# Tuning a minibinder against sorbitol dehydrogenase

The target is an archaeal sorbitol dehydrogenase.

Target sequence: MKAGILYGPRDLRIEEIDIPELTPGWVLLKIRTVGICGSDLHLYKEKTFIPISSVLGEGKYVPGHELAGEVKEVGEGVESLQEGDRVVVEPTINCGKCNWCKIGLFNLCESSGLIGFYYIGGLAEYCVVPEEKCFKLSKKSAWQSKIS

Starting binder sequence: GPRVVFVDEDGNRLNREPRPDEEATGFVYIEPDPDMPALAAPASVERVVETLREVLREGATIVEAARLFAARGVAVLVRVRPPPQ

The predicted pose of the binder on its target:
């Protein structure tokens, strides 16, 4: 798949990368929209840390943490989603099993990651997302309805 | 032709640009959305990335970025929000 990869401050490149592997409990999304806010633009210009991507390794990542897409494929054990569902994504991913997650302090989860940082973000053709981080849009709703 | 659409937090169309103290998020359409014909300009990840590189070179605001996207045939919806408290 084609993806936008940020290598460093203002160093955004288009590359062909593998479509992420689909694990049990996750879904593959065809990305339809990606959000870009003022803080994203600032981060893209003035990155001050070494990112770690689950797919790309150290030093680069696929950005875009506000995204919506269409379910292309469901992983084993997925029950609430099916192919063709239109979803918006909650980008914060945590293990759900550590003491921090059990008390609702998800930001302290040592296994936490962000879609658009550790995980492939919306500046790509596809991403993979846990079932529980997808929120269905009605079939009558366009992408603009998630905004309202 | 394709242009920038401004909406409020409820998705109601605005006939204005964001005020200086308002926050804005641009939603760039990578694939045509049949439910938004006014924004049904085809885009690819390549075109989105190429335009975003231009935005970064120009030091553009979200509104200026949205105009660059529209000028490149990429549909953009801009959601306008009050500043954080």
């Amino acid at each position: 798949m084609k993806a936008g990869i940020l290598y460093g401050p203002r160093d955004l490149r288009i590359e062909e990368i593998d479509i992420p592997e689909l694990t049990p409990g996750w879904v593959l999304l065809k990305i339809r929209t990606v959000g870009i806010c003022g803080s994203d633009l600032h981060l893209y210009k003035e990155k001050t840390f070494i990112p770690i991507s689950s797919v790309l390794g150290e030093g680069k990542y696929v950005p875009g943490h506000e995204l919506a897409g269409e379910v292309k494929e469901v992983g084993e054990g997925v029950e609430s989603l099916q192919e063709g569902d239109r979803v918006v994504v909650e980008p914060t991913i945590n293990c759900g099993k550590c003491n921090w997650c059990k008390i609702g302090l998800f930001n302290l989860c040592e296994s936490s990651g962000l879609i658009g940082f550790y995980y492939i973000g919306g500046l790509a053709e596809y991403c993979v997302v846990p079932e529980e981080k997808c929120f269905k849009l009605s079939k009558k709703s366009a992408w603009q309805s998630k905004i309202s | 032709g394709p242009r920038v659409v401004f909406v409020d937090e409820d998705g109601n169309r605005l006939n204005r640009e964001p005020r200086p103290d308002e926050e804005a998020t641009g939603f760039v359409y990578i694939e045509p959305d049949p439910d938004m014909p006014a924004l049904a300009a085809p885009a690819s990840v390549e075109r989105v990335v190429e335009t975003l590189r231009e935005v970064l070179r120009e030091g553009a605001t979200i509104v200026e970025a949205a105009r660059l996207f529209a000028a490149r045939g990429v549909a953009v919806l801009v959601r306008v929000r009050p500043p954080p408290q």

All structures and binding effects described here come from computational prediction, with nothing measured in a lab.

## 1. Leu56Phe

The predicted outcome of Leu56Phe is a loss of binding relative to the starting design, which remains the reference, meaning the best design so far. Leu56, in the binder's first helix, rests against target Tyr44. Phenylalanine also reaches target Arg10 and Leu41, but the binder shifts. Its second strand gives up the backbone hydrogen bonds from Gly26 to target Ile36 and from Val28 to target Val34, and pairs in a different register. The larger ring may fit only at the expense of the original pairing.

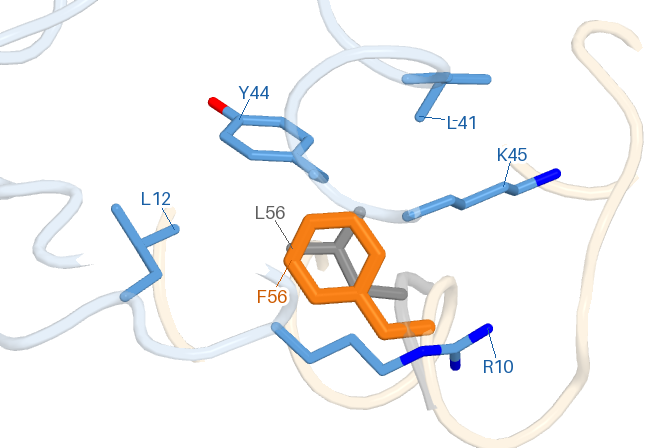
Leu56Phe near target Arg10, Leu41 and Tyr44, with the old side chain in gray, the new one in orange and target residues in blue. Only one of the repeated predictions is pictured each time, with dashes for its possible hydrogen bonds; a bond that most other predictions lack is treated as absent in the text.

## 2. Val48Phe

Val48Phe is predicted to render the binder less potent. Val48, also in the first helix, only grazes target Leu123, whereas phenylalanine presses against it and target Val34. Again the binder moves, and its Gly26 and Val28 lose their backbone bonds to the target. There seems to be too little room for a ring, and valine stays.

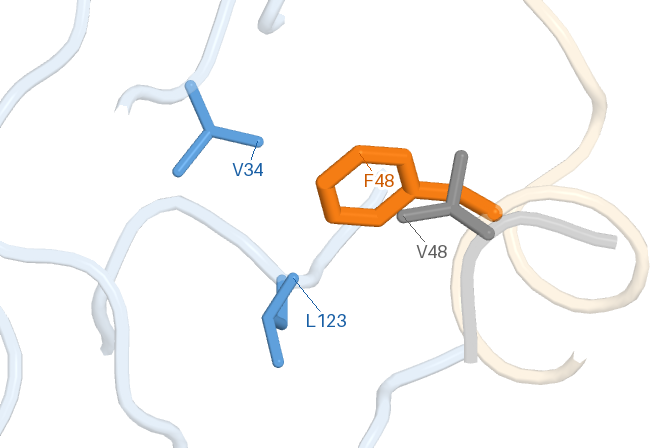
Val48Phe beside target Val34 and Leu123.

## 3. Met36Ala + Val45Ala

Modelling Met36Ala + Val45Ala suggests far poorer binding, and the pair is dropped. In the reference, the binder's loop residue Met36 has no stable contact, while Val45 in the first helix nestles among target Lys2, Ala3, Ala124 and Glu125. Alanine could leave that site underfilled, but the variant cannot be placed reliably on the target, and neither substitution can be blamed alone.

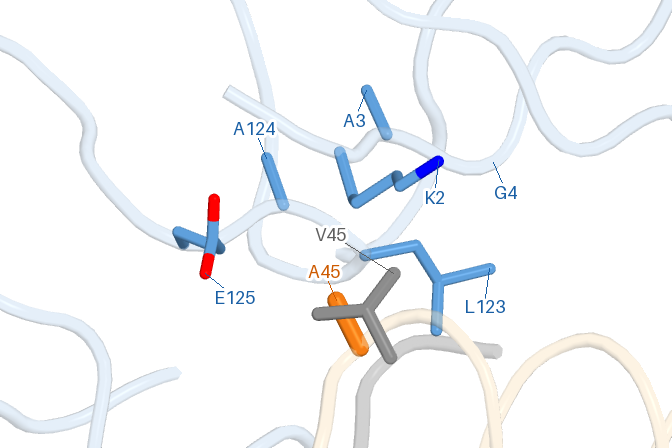
Val45Ala among target Lys2, Ala3, Ala124 and Glu125.

## 4. Asp35Lys + Leu52Lys

Introduced into the binder, Asp35Lys + Leu52Lys gives a predicted affinity that is severely compromised. In the reference, loop residue Asp35 forms a salt bridge with target Arg86, and helical Leu52 lies against target Leu12, Ile36 and Tyr44. One lysine would face a like charge, and the other would bring a charge into a hydrophobic patch. Either could be damaging, but no dependable bound structure emerges to inspect. Neither is kept.

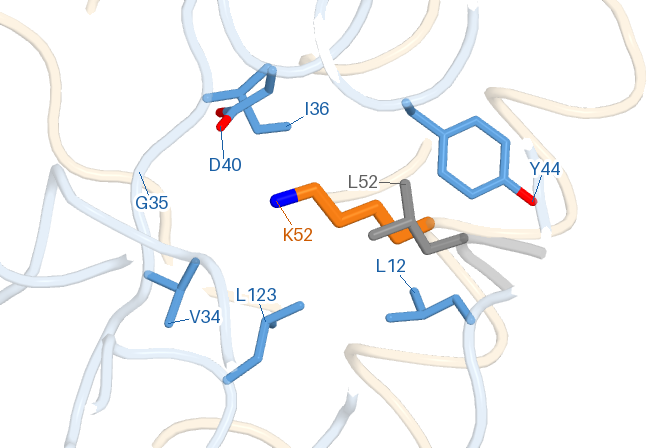
Leu52Lys facing target Leu12, Ile36 and Tyr44.

## 5. Glu46Ile

Following Glu46Ile, the modelled complex shows impaired binding. Glu46, on the binder's first helix, touches target Lys2 and Ile14 and forms a salt bridge with the lysine. Isoleucine keeps the packing but cannot pair charges. The binder shifts and its second strand changes register, so the salt bridge may help position this version of the design. Glutamate stays.

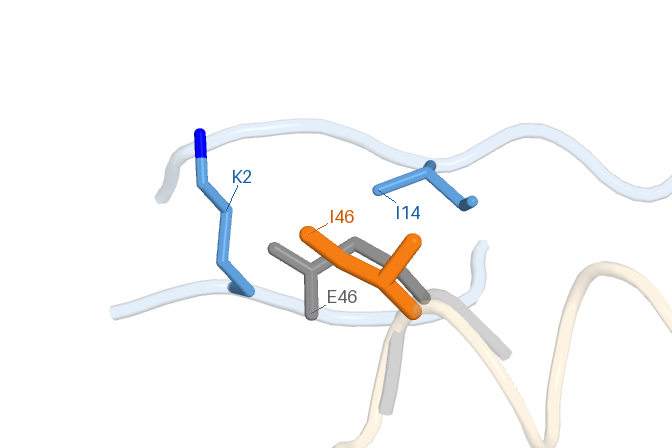
Glu46Ile next to target Lys2 and Ile14.

## 6. Glu50Gln

Given Glu50Gln, the model expects essentially unaltered binding. Glu50, a helical turn further along the binder, only brushes target Ile14, and glutamine makes no lasting contact. The charge appears to matter little here, and the reference is unchanged.

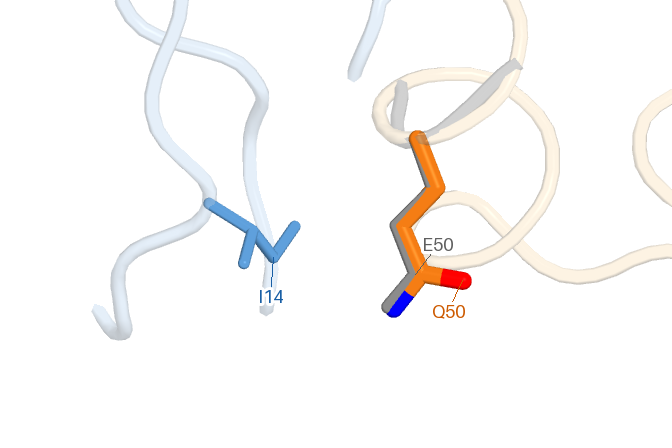
Glu50Gln near target Ile14.

## 7. Ile30Leu

The computed outcome of Ile30Leu is a gain in binding. This residue sits in the loop just after the binder's second strand, where its backbone hydrogen bond to target Arg32 survives the change. The side chain trades contact with target Val34 for Ile31 and Arg32.

Elsewhere, binder Phe27 replaces Tyr29 against target Thr33, while binder Asp35 and Leu77 reach target Lys140 and Gln144, respectively. Moving the side chain's branch away from the backbone may let the end of the strand settle more comfortably. This variant becomes the reference.

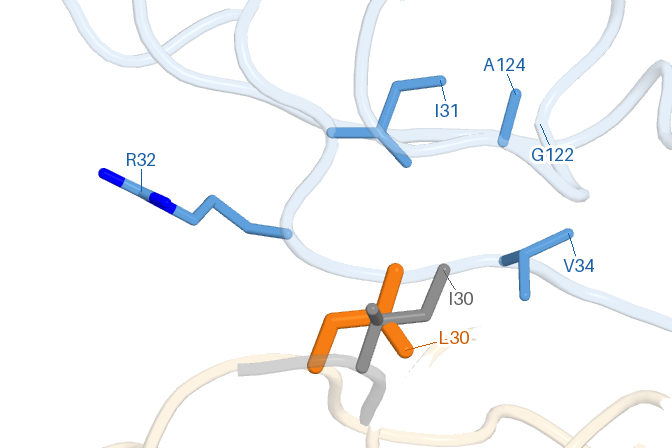
Ile30Leu alongside target Ile31, Arg32 and Val34.

## 8. Val7Phe + Leu77Arg

Val7Phe + Leu77Arg renders the binder more potent in the prediction. Position 7, on the binder's first strand, previously made no stable contact, and its new ring reaches target Gln144. Position 77, on the third strand, loses its steady contact with that same glutamine. Binder Phe27 gains target Glu66 but leaves Ile147, and binder Val45 gains target Ile14. This comparison cannot divide the credit between the substitutions, and both enter the reference.

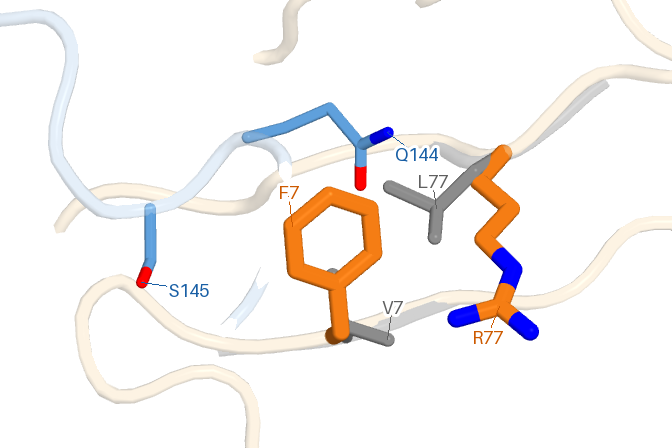
Val7Phe + Leu77Arg near target Gln144 and Ser145.

## 9. Gly26Leu

The prediction for Gly26Leu suggests better binding, and the reference takes it on. This position in the binder's second strand keeps its backbone hydrogen bond to target Ile36, and leucine adds no steady packing of its own. Further away, binder Asp33 gains hydrogen bonds and packing with target Trp143, while the first helix sheds some contacts, including that of Leu52 with target Tyr44. Glycine is very flexible, so leucine plausibly helps by holding the strand in a shape ready for pairing.

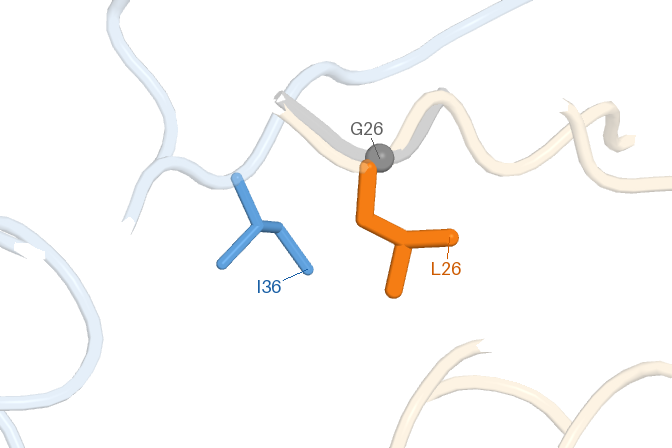
Gly26Leu opposite target Ile36.

## 10. Val45Leu + Leu68Ile

With Val45Leu + Leu68Ile in the binder, predicted affinity is conserved. Leu45 still touches target Lys2, Ala3 and Ala124, and exchanges Glu125 for Ile14 and Leu123. Position 68, in the binder's second helix, has no regular partner on the target either way. The site around position 45 seems to accept a slightly larger aliphatic group without rewarding it, and neither substitution is carried forward.

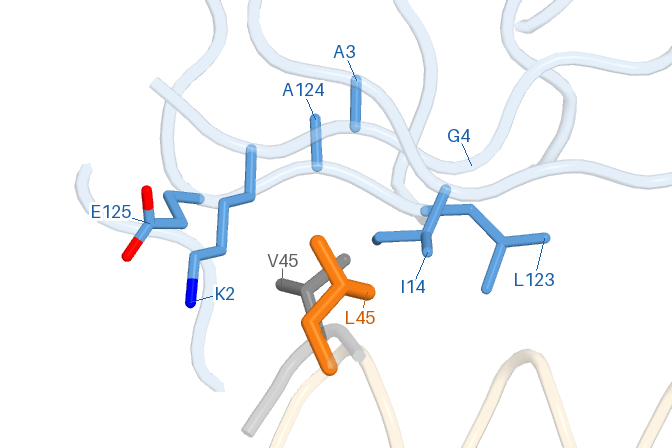
Val45Leu among target Lys2, Ala3, Ile14, Leu123 and Ala124.

## 11. Phe7Val

After Phe7Val, the complex shows about the same computed binding. Restoring the binder's original valine removes the contact between position 7 and target Gln144 at no evident cost. The ring therefore looks dispensable. That hints that Arg77 mattered more in variant 8, although the binder has since gained Leu26. The reference retains Phe7.

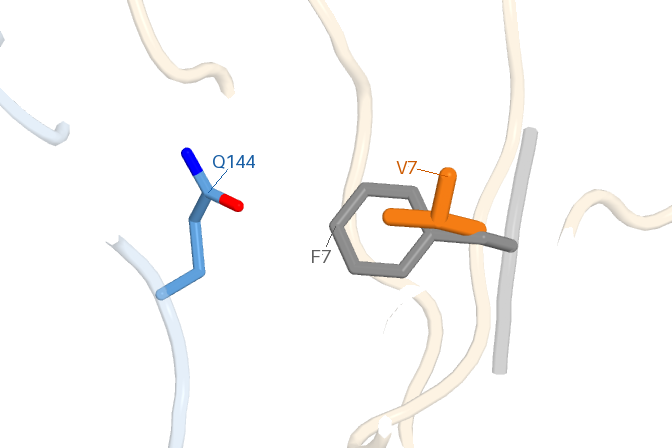
Phe7Val beside target Gln144.

## 12. Phe7Val + Leu30Met

For Phe7Val + Leu30Met, the model expects little change in binding. Position 7 again lets go of target Gln144. Binder Met30 preserves the backbone bond and packing with target Arg32 but loses Ile31, and binder Asp33 disengages from target Trp143. Methionine, like leucine, has no branch next to the backbone, which may explain why it serves about as well. The reference stands.

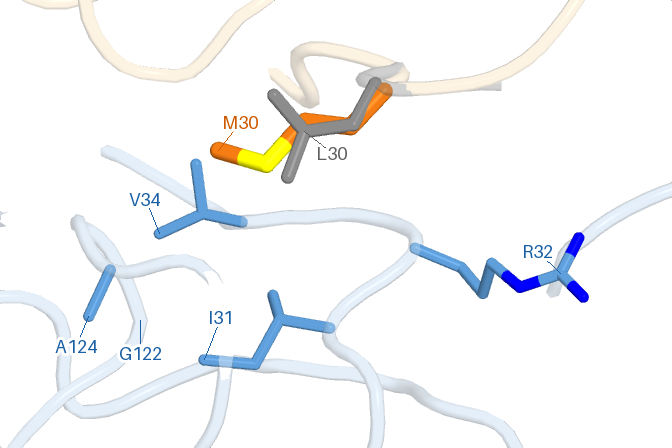
Leu30Met near target Ile31, Arg32 and Val34.

## 13. Phe7Tyr + Phe27Leu

The predicted outcome of Phe7Tyr + Phe27Leu is no real change in binding. Binder Tyr7 does not maintain the contact with target Gln144. On the second strand, Phe27 spans target Thr33, Gly35, Glu66 and Ile147, of which leucine keeps only Ile147. That so much packing can go suggests the strand relies more on its backbone than on this ring. Neither substitution is adopted.

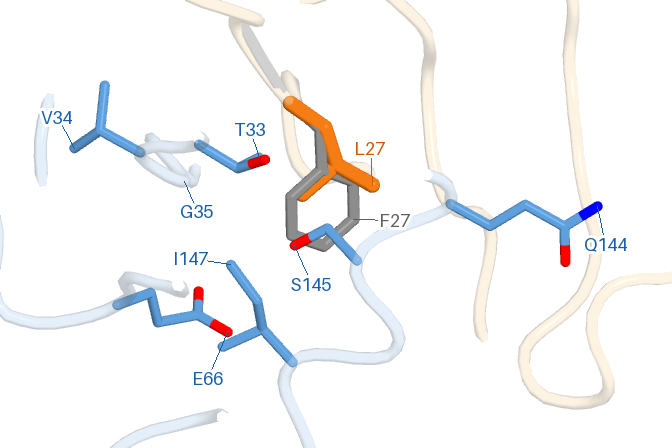
Phe27Leu with target Thr33, Gly35, Glu66 and Ile147.

## 14. Val80Ile

Val80Ile leaves the binder neither more nor less potent in the model. Neither side chain engages the target from this spot on the third strand. Binder Ala24 gains a backbone bond to target Gly38, while binder Asp33 loosens its hold on target Trp143. A neutral result is reasonable for a conservative change outside the interface, and valine stays.

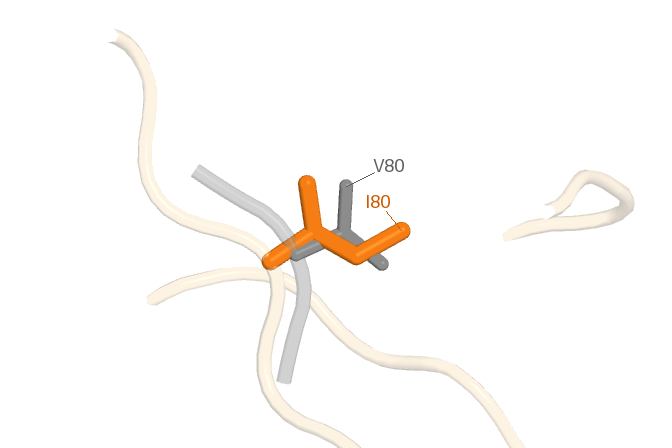
Val80Ile, with no target residue close enough to be drawn.

## 15. Val28Ile

Modelling Val28Ile suggests unchanged binding. Val28, in the binder's second strand, pairs with target Val34 through the backbone. Isoleucine keeps that bond and adds side-chain contact with the same residue. Both amino acids suit a strand well, so the pairing probably matters more than the added carbon. The reference keeps valine.

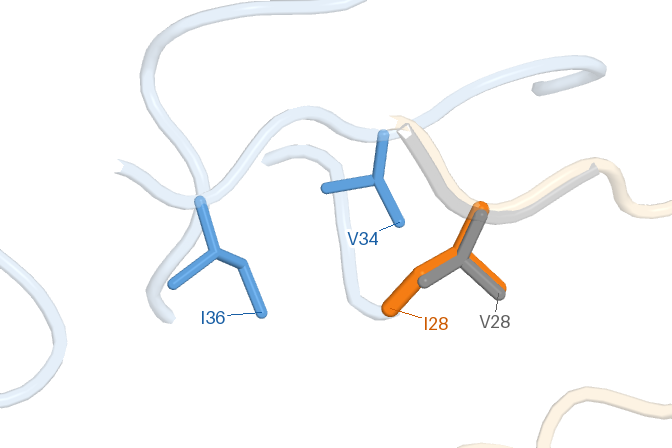
Val28Ile beside target Val34 and Ile36.

## 16. Phe27Leu

Introduced alone, Phe27Leu gives a computed affinity much like that of the reference. The binder's leucine now only skims the surface around target Thr33, Gly35 and Glu66, where the ring sat firmly, and binder Asp33 loses its hydrogen bonds to target Trp143. As in variant 13, an aromatic group appears optional here. With nothing gained, Phe27 remains.

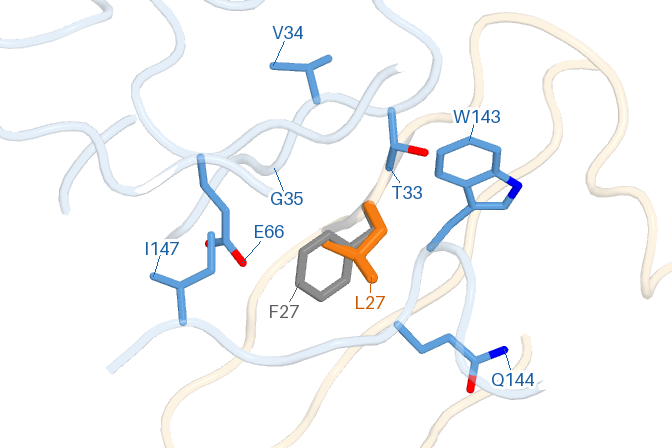
Phe27Leu near target Thr33, Gly35, Glu66 and Trp143.

## 17. Leu26Gln + Glu31Asp

Following Leu26Gln + Glu31Asp, the complex shows weaker predicted binding. Binder Gln26 retains the backbone bond to target Ile36. In the loop after the strand, shortening Glu31 to aspartate moves its salt bridge from target Arg32 to Lys30. The cost could come from that switch, from putting a polar group at position 26, or from both. The pair is discarded.

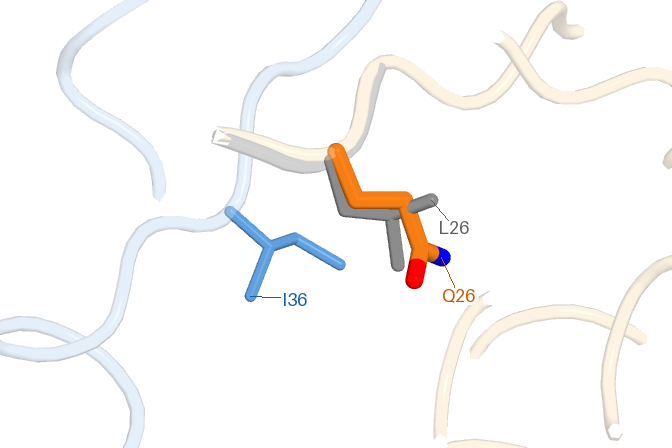
Leu26Gln opposite target Ile36.

## 18. Val49Tyr

Given Val49Tyr, the model expects diminished binding. Val49, in the binder's first helix, fits against target Gly4, Leu12, Ile14 and Leu123. Tyrosine adds hydrogen bonds to the backbone of target Leu123 and Ala124 but loses Leu12, and neighbouring binder Val45 comes away from target Ala3 and Ala124. The ring seems to crowd a snug site, at a cost the new bonds do not repay. Valine stays.

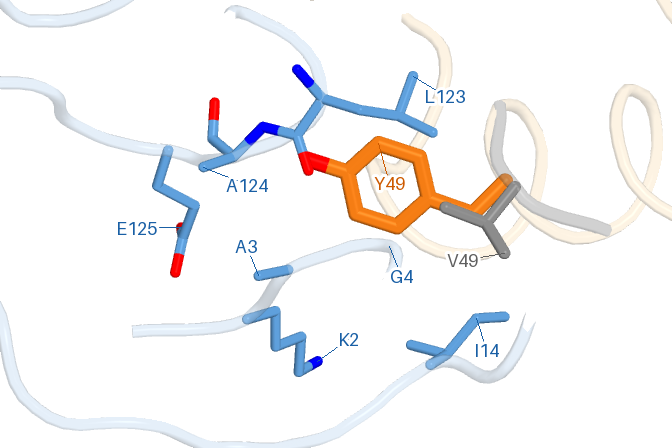
Val49Tyr among target Ala3, Gly4, Ile14, Leu123 and Ala124.

## 19. Leu56Gln + Arg81Lys

The expected outcome of Leu56Gln + Arg81Lys is a loss of binding. In the reference, binder Leu56 lies against target Arg10, Tyr44 and Lys45. Glutamine holds only Arg10, through packing and a backbone hydrogen bond, and binder Val55 loses target Leu41. On the third strand, Arg81 merely grazes target Ser148, and lysine makes no persistent contact. Lost hydrophobic packing around position 56 is the likelier cause, though the pair does not isolate it. Neither is kept.

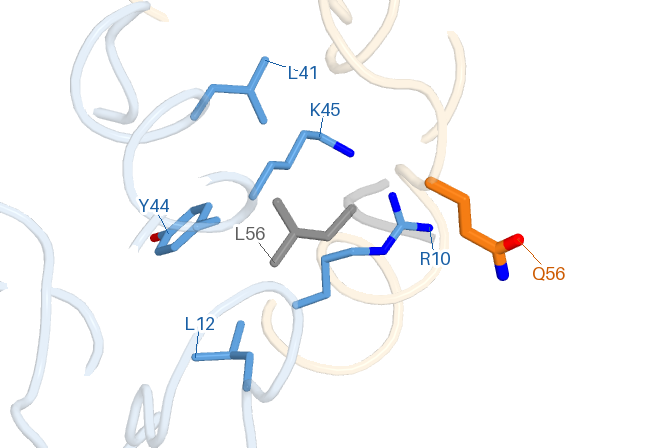
Leu56Gln near target Arg10, Leu41, Tyr44 and Lys45.

## The final design

The best design carries Val7Phe + Gly26Leu + Ile30Leu + Leu77Arg. It is predicted to bind far better than the starting design, and its interface is modelled with confidence.

Final binder sequence: GPRVVFFDEDGNRLNREPRPDEEATLFVYLEPDPDMPALAAPASVERVVETLREVLREGATIVEAARLFAARGVAVRVRVRPPPQ

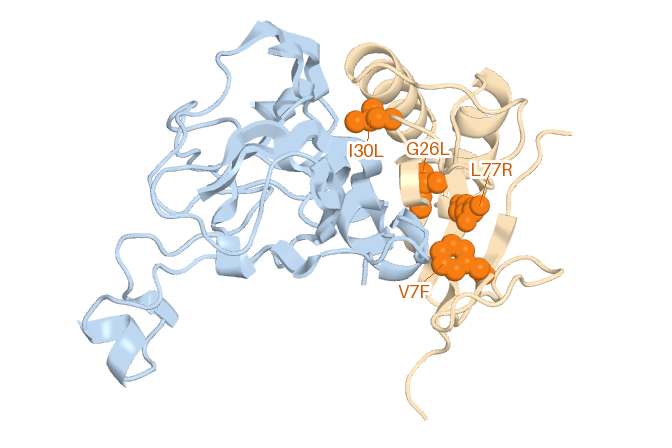
The final complex, with the target in pale blue, the binder in pale orange and side chains that differ from the start as orange spheres.

## What this target wants from a binder

The predictions favor a strand that pairs with the target's own, with binder positions 26, 28 and 30 bonded through the backbone to target Ile36, Val34 and Arg32. Leucine is preferred over glycine at 26 and over isoleucine at 30, where methionine also appears acceptable. Position 27 takes phenylalanine or leucine, and 28 takes valine or isoleucine.

They also favor modest aliphatic side chains along the binder's first helix. Val45 (or leucine) and Val49 cover the surface around target Ala3, Ile14 and Leu123, while Leu52, Val55 and Leu56 meet target Leu12, Ile36, Leu41 and Tyr44.

Around this core, binder Glu31, Asp33 and Arg79 form salt bridges with target Arg32, Arg86 and Glu66, though none is tested alone. Binder Glu46 is worth keeping, as is probably Arg77, which touches target Gln144 in the final model. Binder Phe7 looks optional.

The predictions argue against aromatic rings at binder positions 48, 49 and 56, where new contacts come at the expense of existing ones. Paired substitutions also warn, less specifically, against shrinking Val45, putting charged or polar groups at 26, 52 or 56, shortening Glu31 and reversing the charge of Asp35.